# Edits to a nanobody directed at a Thermobifida GntR-type protein

The starting design was a 115-residue nanobody set against an HTH gntR-type domain-containing protein from Thermobifida, possibly a single domain of it. Nothing here was measured: the structures were predicted, and every binding outcome was inferred from them.

Target sequence: MEWTVPSDRYGPDTDIDAEAADPVWVQLASILAARIVAGRYQRGRVIPSENQVIGEFGVARSTVRKAVKLLVEEGLVRTVHGRGSYVREDLDV

Starting nanobody: QVQLQESGGGLVQAGGSLRLSCAVSGISSPLRRMYWYRQAPGKQRELVAIIIILDITKYADSAKGRFTISRDNTKNTVYLQMDNLKPEDTAVYYCNARRGDDSYWGQGTQVTVSS

In silico complex, binder last:
């Protein structure tokens, strides 16, 4: 993996801490971004669905939607209606 | 309209350092996918460094360990700190910003490294 995540930031296996200063949706977006750059979610492939993310992290649907919206706005994923959110292929080219 | 302006290039001796800046204007919100590219005479433009959300970064092998990309969102500015410069780093350096499918380029800044 050639991507570098600052050591004081969220990683792909960080647990959500509901008592932390960062809002839960920020923590989730950060973990998902770390997973994308780690290659756990491959370029051009779908990230986990809303239901899968809810199930994994135990968070509200609105939290998942905020997190994914940030990933879309930041250009890490692209939403394809009826198919899901896909990791953008042009991240490192 | 979105405009990117590079600065900080120049002539430097091998082993020296330069800091390039890319100021972004004409936007209502920060562009967070930011790239540095370079193009030497007679060569294809090549990726040097990337910075995305959470200050997650990636470097070309030729830059790793010597160059550092960073940004200051309060100034809408991205930096490339270049240390231990070599003659093969001589090129025009371009910043590139992306929003969705849109891509914006600066005019470039010349870096010349003499031996």

Residues were numbered sequentially along each chain, not by an antibody scheme.

The binder's CDR2 laid Ile50, Ile52, Ile53, Leu54 and Ile56 across a largely hydrophobic target surface that included Trp3, Val5, Ala33, Val37 and Leu76. Binder Lys58 packed on target Trp3 and formed a salt bridge with Asp92. Further salt bridges joined binder Arg32 and Arg33, in CDR1, to target Glu74 and Asp90, respectively, and binder Asp101, in CDR3, to target Arg88. Each mutant was built from, and compared with, the best design so far, termed the incumbent.

## L54G and T57Y

The predicted binding verdict for L54G with T57Y, both in CDR2, was an improvement. Binder Leu54 had packed on target Ser30, which glycine only grazed. Binder Tyr57 kept threonine's backbone hydrogen bond with target Thr4 and added packing on Thr4 and Pro6. Elsewhere, binder Arg32 lost its salt bridge with target Glu74 but reached Leu70. Aromatic rings sit well against proline, which may have helped, although the edits were not separated. Both were carried forward.

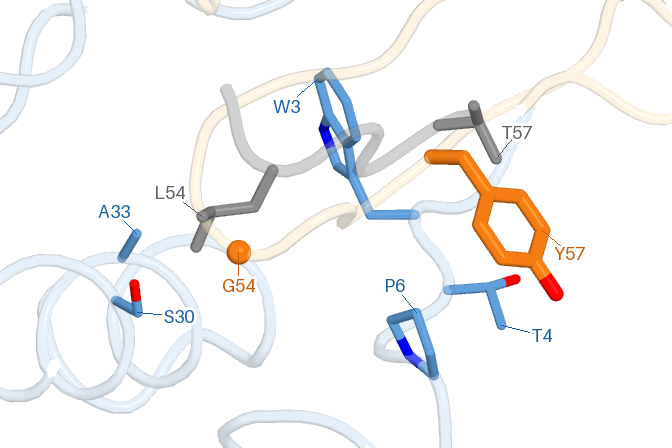
T57Y and L54G near target Thr4, Pro6 and Ser30, with old side chains in gray, new ones in orange and target residues in blue. Each close-up shows one of several predicted models, with close polar atoms joined by dashes; the discussion ignores those that don't recur across predictions.

## D55S, K58V and R99A

After D55S, K58V and R99A, the predicted affinity was far lower. No reliable binding pose emerged. In the incumbent, binder Asp55 and Lys58 formed salt bridges with target Arg9 and Asp92, respectively, while Arg99 in CDR3 rested on target Glu73. The short, neutral replacements could not supply such charge pairs, a plausible cause of the decline. The incumbent stood.

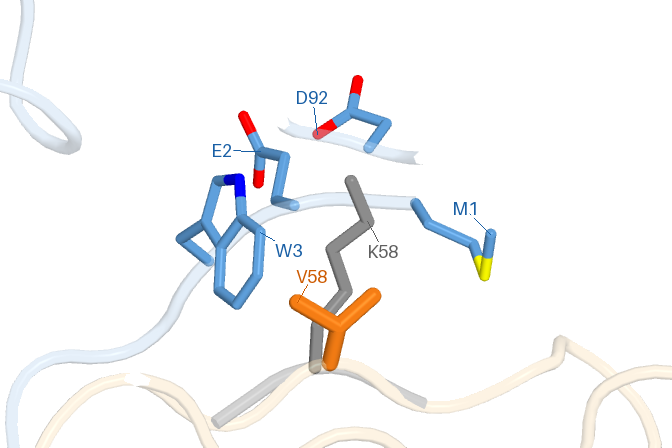
K58V laid onto the earlier design's pose, beside target Met1, Glu2, Trp3 and Asp92.

## R32K, I52Y and Y57L

Against the incumbent, the R32K, I52Y and Y57L mutant lost heavily on predicted affinity. It could not be placed with confidence and was discarded. Binder Arg32 had packed on target Leu70 and Glu74, Ile52 on Trp3, and Tyr57 on Thr4 and Pro6. A tyrosine at 52 may have crowded the target's tryptophan, but the other edits could also have been responsible.

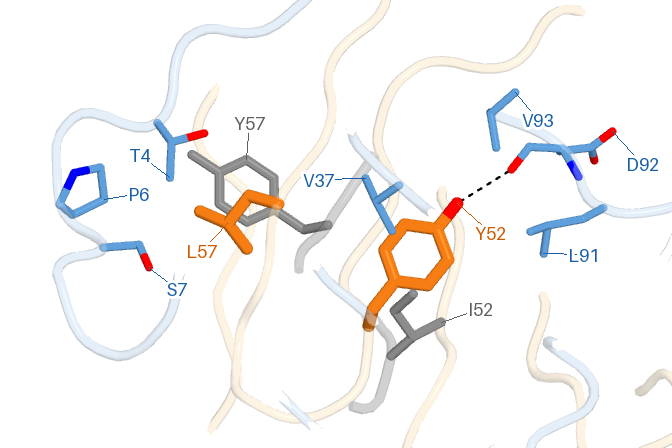
Y57L and I52Y, shown with target Thr4, Pro6, Val37 and Asp92.

## D55I, I56V and R99N

In the D55I, I56V and R99N mutant, predicted recognition of the target was much poorer than in the incumbent. The pose became uncertain. The edits removed the binder's charge opposite target Arg9, replaced the arginine lying on target Glu73, and shortened binder Ile56, which had nestled among target Trp3, Val5, Ala33, Ala34 and Val37. Any of these could have mattered, and none was kept.

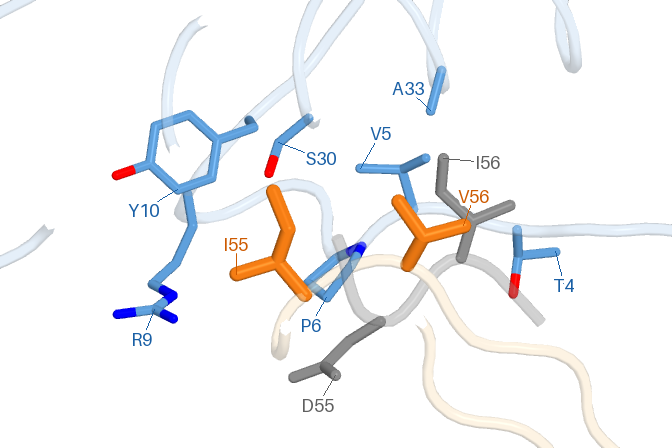
I56V and D55I near target Val5, Arg9 and Ala33.

## P30L

The computed effect of P30L, in CDR1, on target binding was favorable. Neither proline nor leucine touched the target consistently in this comparison, so direct contacts did not explain the gain. Binder Arg33 acquired a hydrogen bond to the backbone of target Leu91, while binder Arg32 and Gly100 loosened their hold on target Leu70 and Glu73. Removing proline's backbone constraint may have let the loop resettle. This mutant became the incumbent.

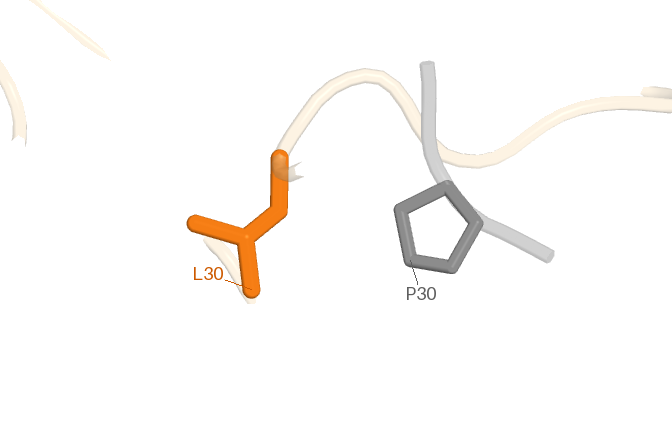
P30L, with the old binder laid onto the new pose and no target residue close enough to be drawn.

## I53L and D55S

When CDR2 was modified through I53L and D55S, predicted affinity fell sharply. No dependable pose remained. Binder Ile53 had packed on Ala29, Ser30 and Leu70 in the target's helices, where leucine's different branching might have fitted less well. Serine also lacked the charge that paired binder Asp55 with target Arg9. The two effects could not be told apart, and both edits were dropped.

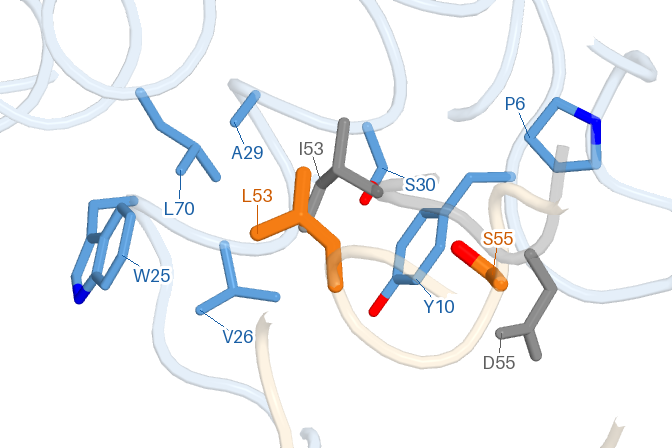
I53L and D55S, shown with target Ala29, Ser30 and Leu70.

## K58V

For K58V alone, the computed verdict was much worse binding. This single edit left the complex without a credible pose. Binder Lys58 had lain along target Met1, Glu2 and Trp3 while pairing with Asp92, and valine offered neither the reach nor the charge. The lysine therefore appeared to be an anchor and was retained. Its loss could by itself account for the earlier result with D55S, K58V and R99A.

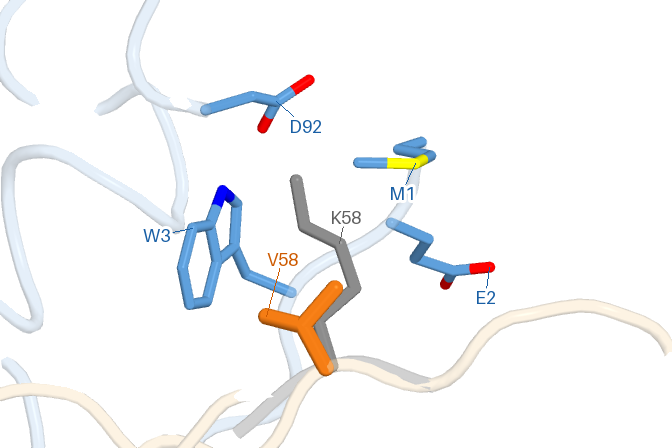
K58V superposed on the earlier design's pose, with target Met1, Glu2, Trp3 and Asp92.

## R32G and I53P

After R32G and I53P, affinity was predicted to be far lower. The binding mode was left unresolved. Binder Arg32 by then only brushed target Leu70, Glu73 and Glu74, whereas Ile53 packed on target Ala29, Ser30 and Leu70. Proline could have spoiled that packing and distorted CDR2, though added flexibility from glycine in CDR1 was not excluded. Neither edit was adopted.

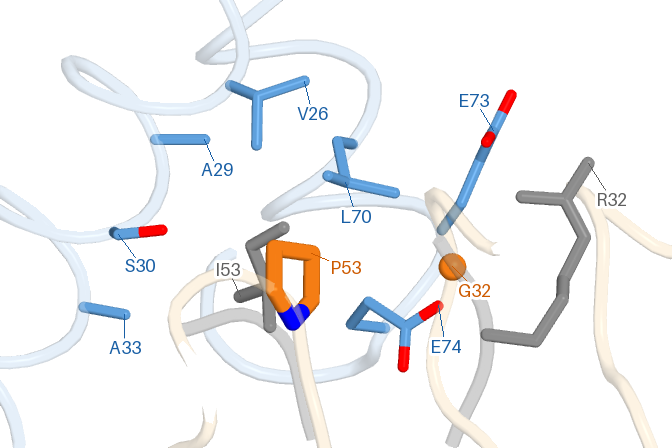
I53P and R32G near target Ala29, Ser30, Leu70 and Glu74.

## I53F, G54P and K58N

The I53F, G54P and K58N mutant lost to the incumbent by a wide margin in predicted affinity. It yielded no trustworthy pose and was set aside. The edits enlarged the binder residue facing target Ala29, stiffened the neighboring backbone and removed the charge opposite target Asp92. The last change echoed K58V, but its share of the loss was unknown.

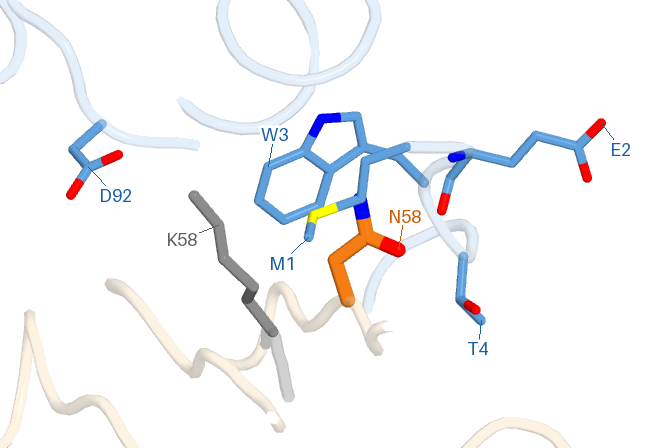
K58N beside target Met1, Glu2, Trp3 and Asp92.

## D55Y and Y57L

With D55Y and Y57L, modelled recognition was far poorer than in the incumbent. The binder found no well-defined position. Tyrosine at 55 could not reproduce the salt bridge with target Arg9, and leucine at 57 lacked the ring that had covered target Thr4 and Pro6. Both changes may have weakened the grip on the target's N-terminal loop. The incumbent was kept.

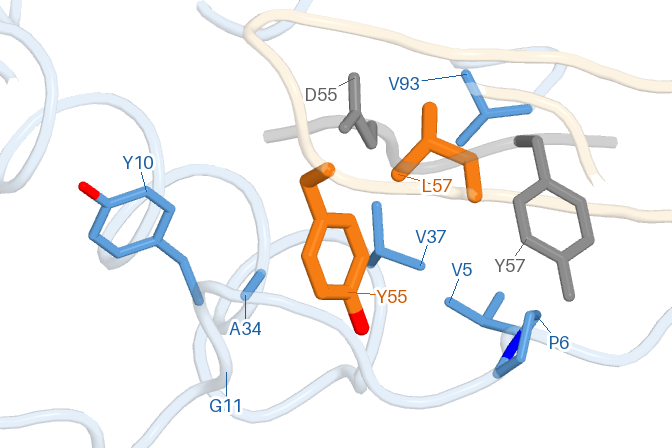
D55Y and Y57L, shown with target Val5, Pro6 and Tyr10.

## G54R

The predicted effect of G54R was strongly unfavorable. Binder Gly54 had only skimmed target Pro6, Arg9 and Ser30, whereas arginine formed a salt bridge with target Asp22 and packed on Val26. These added contacts did not explain the decline. The loop may have preferred glycine's small size or backbone freedom, consistent with the earlier gain when leucine was removed alongside T57Y. Glycine stayed.

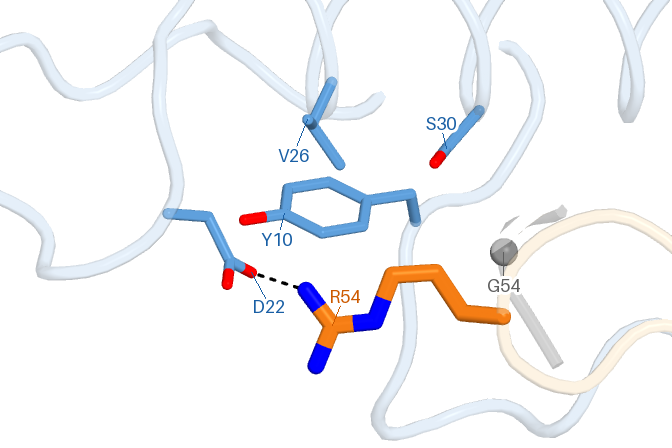
G54R near target Asp22, Val26 and Ser30.

## R32Y, R98K and G100L

When the binder was modified through R32Y, R98K and G100L, its predicted affinity rose. Binder positions 32 and 98 touched the target only lightly, before and after. The clearer change was in CDR3, where Gly100 had scarcely met target Glu73 but Leu100 packed on it and made a backbone hydrogen bond. Binder Arg99 gained packing and a salt bridge with the same glutamate, while Arg33 lost a backbone hydrogen bond to target Glu74. A firmer hold on Glu73 plausibly contributed, though no edit was isolated. All three were carried forward.

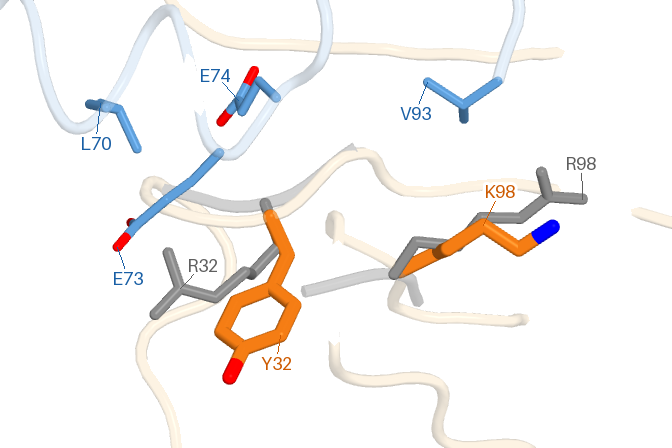
R32Y and R98K, shown with target Leu70, Glu73, Glu74 and Val93.

## Y35M

The modelled verdict on Y35M was worsened binding. Binder Tyr35 had made only glancing contact with target Val93, and methionine made no lasting contact. Binder Arg33 also lost its hydrogen bond to the backbone of target Leu91, suggesting that the ring had helped to position this arginine. Tyrosine was retained.

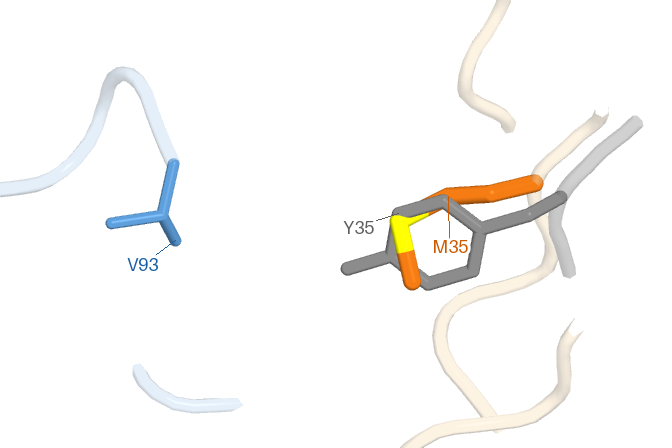
Y35M near target Val93.

## I56L and Y57E

After I56L and Y57E, the expected affinity was much lower. Binder Leu56 preserved most of isoleucine's packing but lost target Ala34. Binder Glu57 kept backbone bonding with target Thr4 but not the packing on Thr4 and Pro6. Binder Arg33 exchanged its bond to target Leu91 for a salt bridge with Glu74, and binder Leu31 and Ile52 left target Leu70 and Leu76, respectively. The new charge pair apparently did not offset the lost packing, and the mutant was rejected.

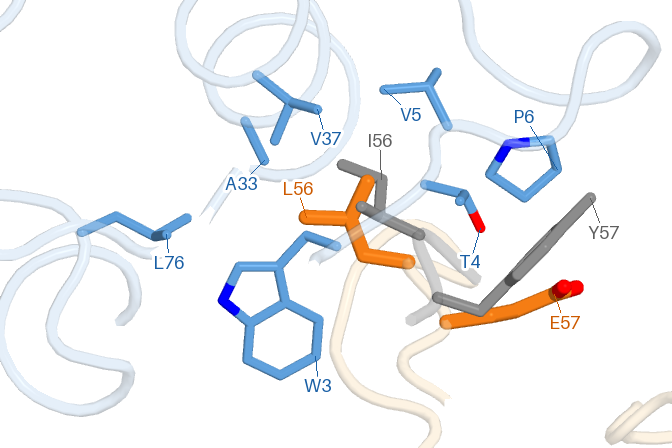
I56L and Y57E among target Trp3, Thr4, Pro6, Ala33 and Val37.

## Y35L, I56V and R99S

Against the incumbent, the Y35L, I56V and R99S mutant lost badly on computed affinity. Binder Leu35 did not stay in touch with target Val93, Val56 retained target Trp3 and Val37 but lost Val5, Ala33 and Ala34, and Ser99 gave up the salt bridge with target Glu73. Binder Leu30, Leu31 and Asp55 also lost packing on target Val26, Trp25 and Arg9, respectively. The smaller side chains seemed to loosen the interface broadly, and none was kept.

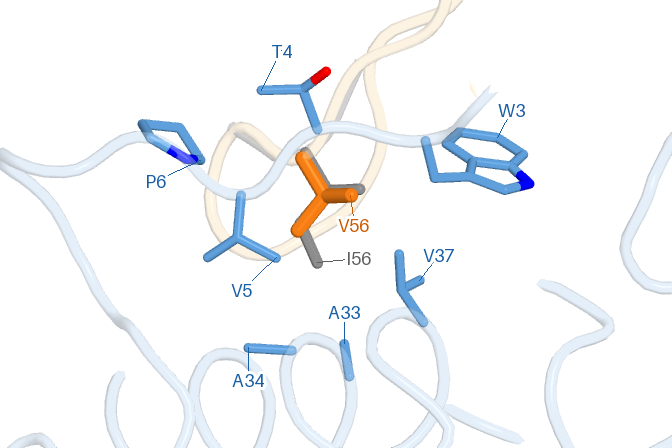
I56V, shown with target Trp3, Val5, Ala33, Ala34 and Val37.

## Y32N, Y35H and Y57W

In the Y32N, Y35H and Y57W mutant, predicted recognition was far poorer than in the incumbent. Binder Asn32 gained a backbone hydrogen bond to target Glu74, Trp57 reproduced tyrosine's contacts with target Thr4 and Pro6, and His35 lost the faint contact with target Val93. These changes did not explain so large a decline, although replacing Tyr35 had already proved unfavorable in Y35M. The incumbent stood.

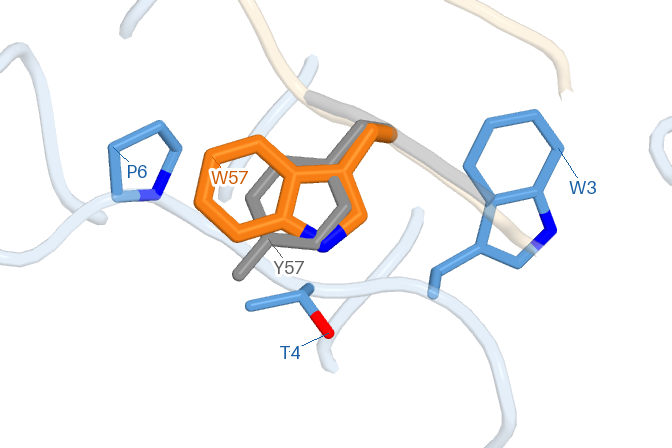
Y57W beside target Trp3, Thr4 and Pro6.

## Final design and target preferences

The best design carried P30L, R32Y, L54G, T57Y, R98K and G100L. Its predicted binding was far better than that of the starting design, and its interface was modelled with confidence.

Final nanobody: QVQLQESGGGLVQAGGSLRLSCAVSGISSLLYRMYWYRQAPGKQRELVAIIIIGDIYKYADSAKGRFTISRDNTKNTVYLQMDNLKPEDTAVYYCNAKRLDDSYWGQGTQVTVSS

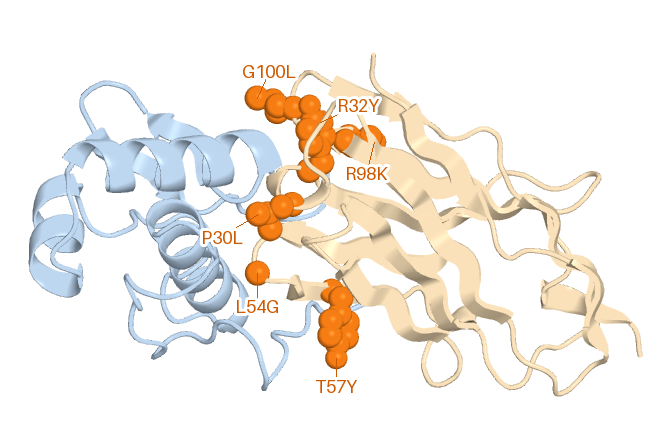
The whole final complex, with the target in pale blue, the binder in pale orange and side chains differing from the start as orange spheres.

The predictions favored a hydrophobic center supplied by CDR2: binder Ile50, Ile52 and Ile56 around target Trp3, with Ile53 and Ile56 against the helix bearing target Ala29 and Ala33. In the final model, binder Leu30 and Leu31 extended this surface to target Val26, Trp25 and Leu70. Tyrosine at binder position 57 covered target Pro6, and leucine at 100 rested on target Glu73.

Around this center, the models favored complementary charges: binder Lys58 for target Asp92, Asp55 for Arg9, and Arg99 for Glu73. Binder Arg33 added hydrogen bonds to the backbone of target Glu74 and Leu91. Single edits gave the firmest support to a long, positive side chain at binder position 58, glycine at 54, tyrosine at 35 and leucine over proline at 30.

The predictions argued against shortening and neutralizing Lys58, placing arginine at 54 or replacing Tyr35. They also disfavored removing the charge of Asp55 or reshaping Ile53 and Ile56, though those changes were only tried alongside others. An extra salt bridge did not by itself signal better predicted binding.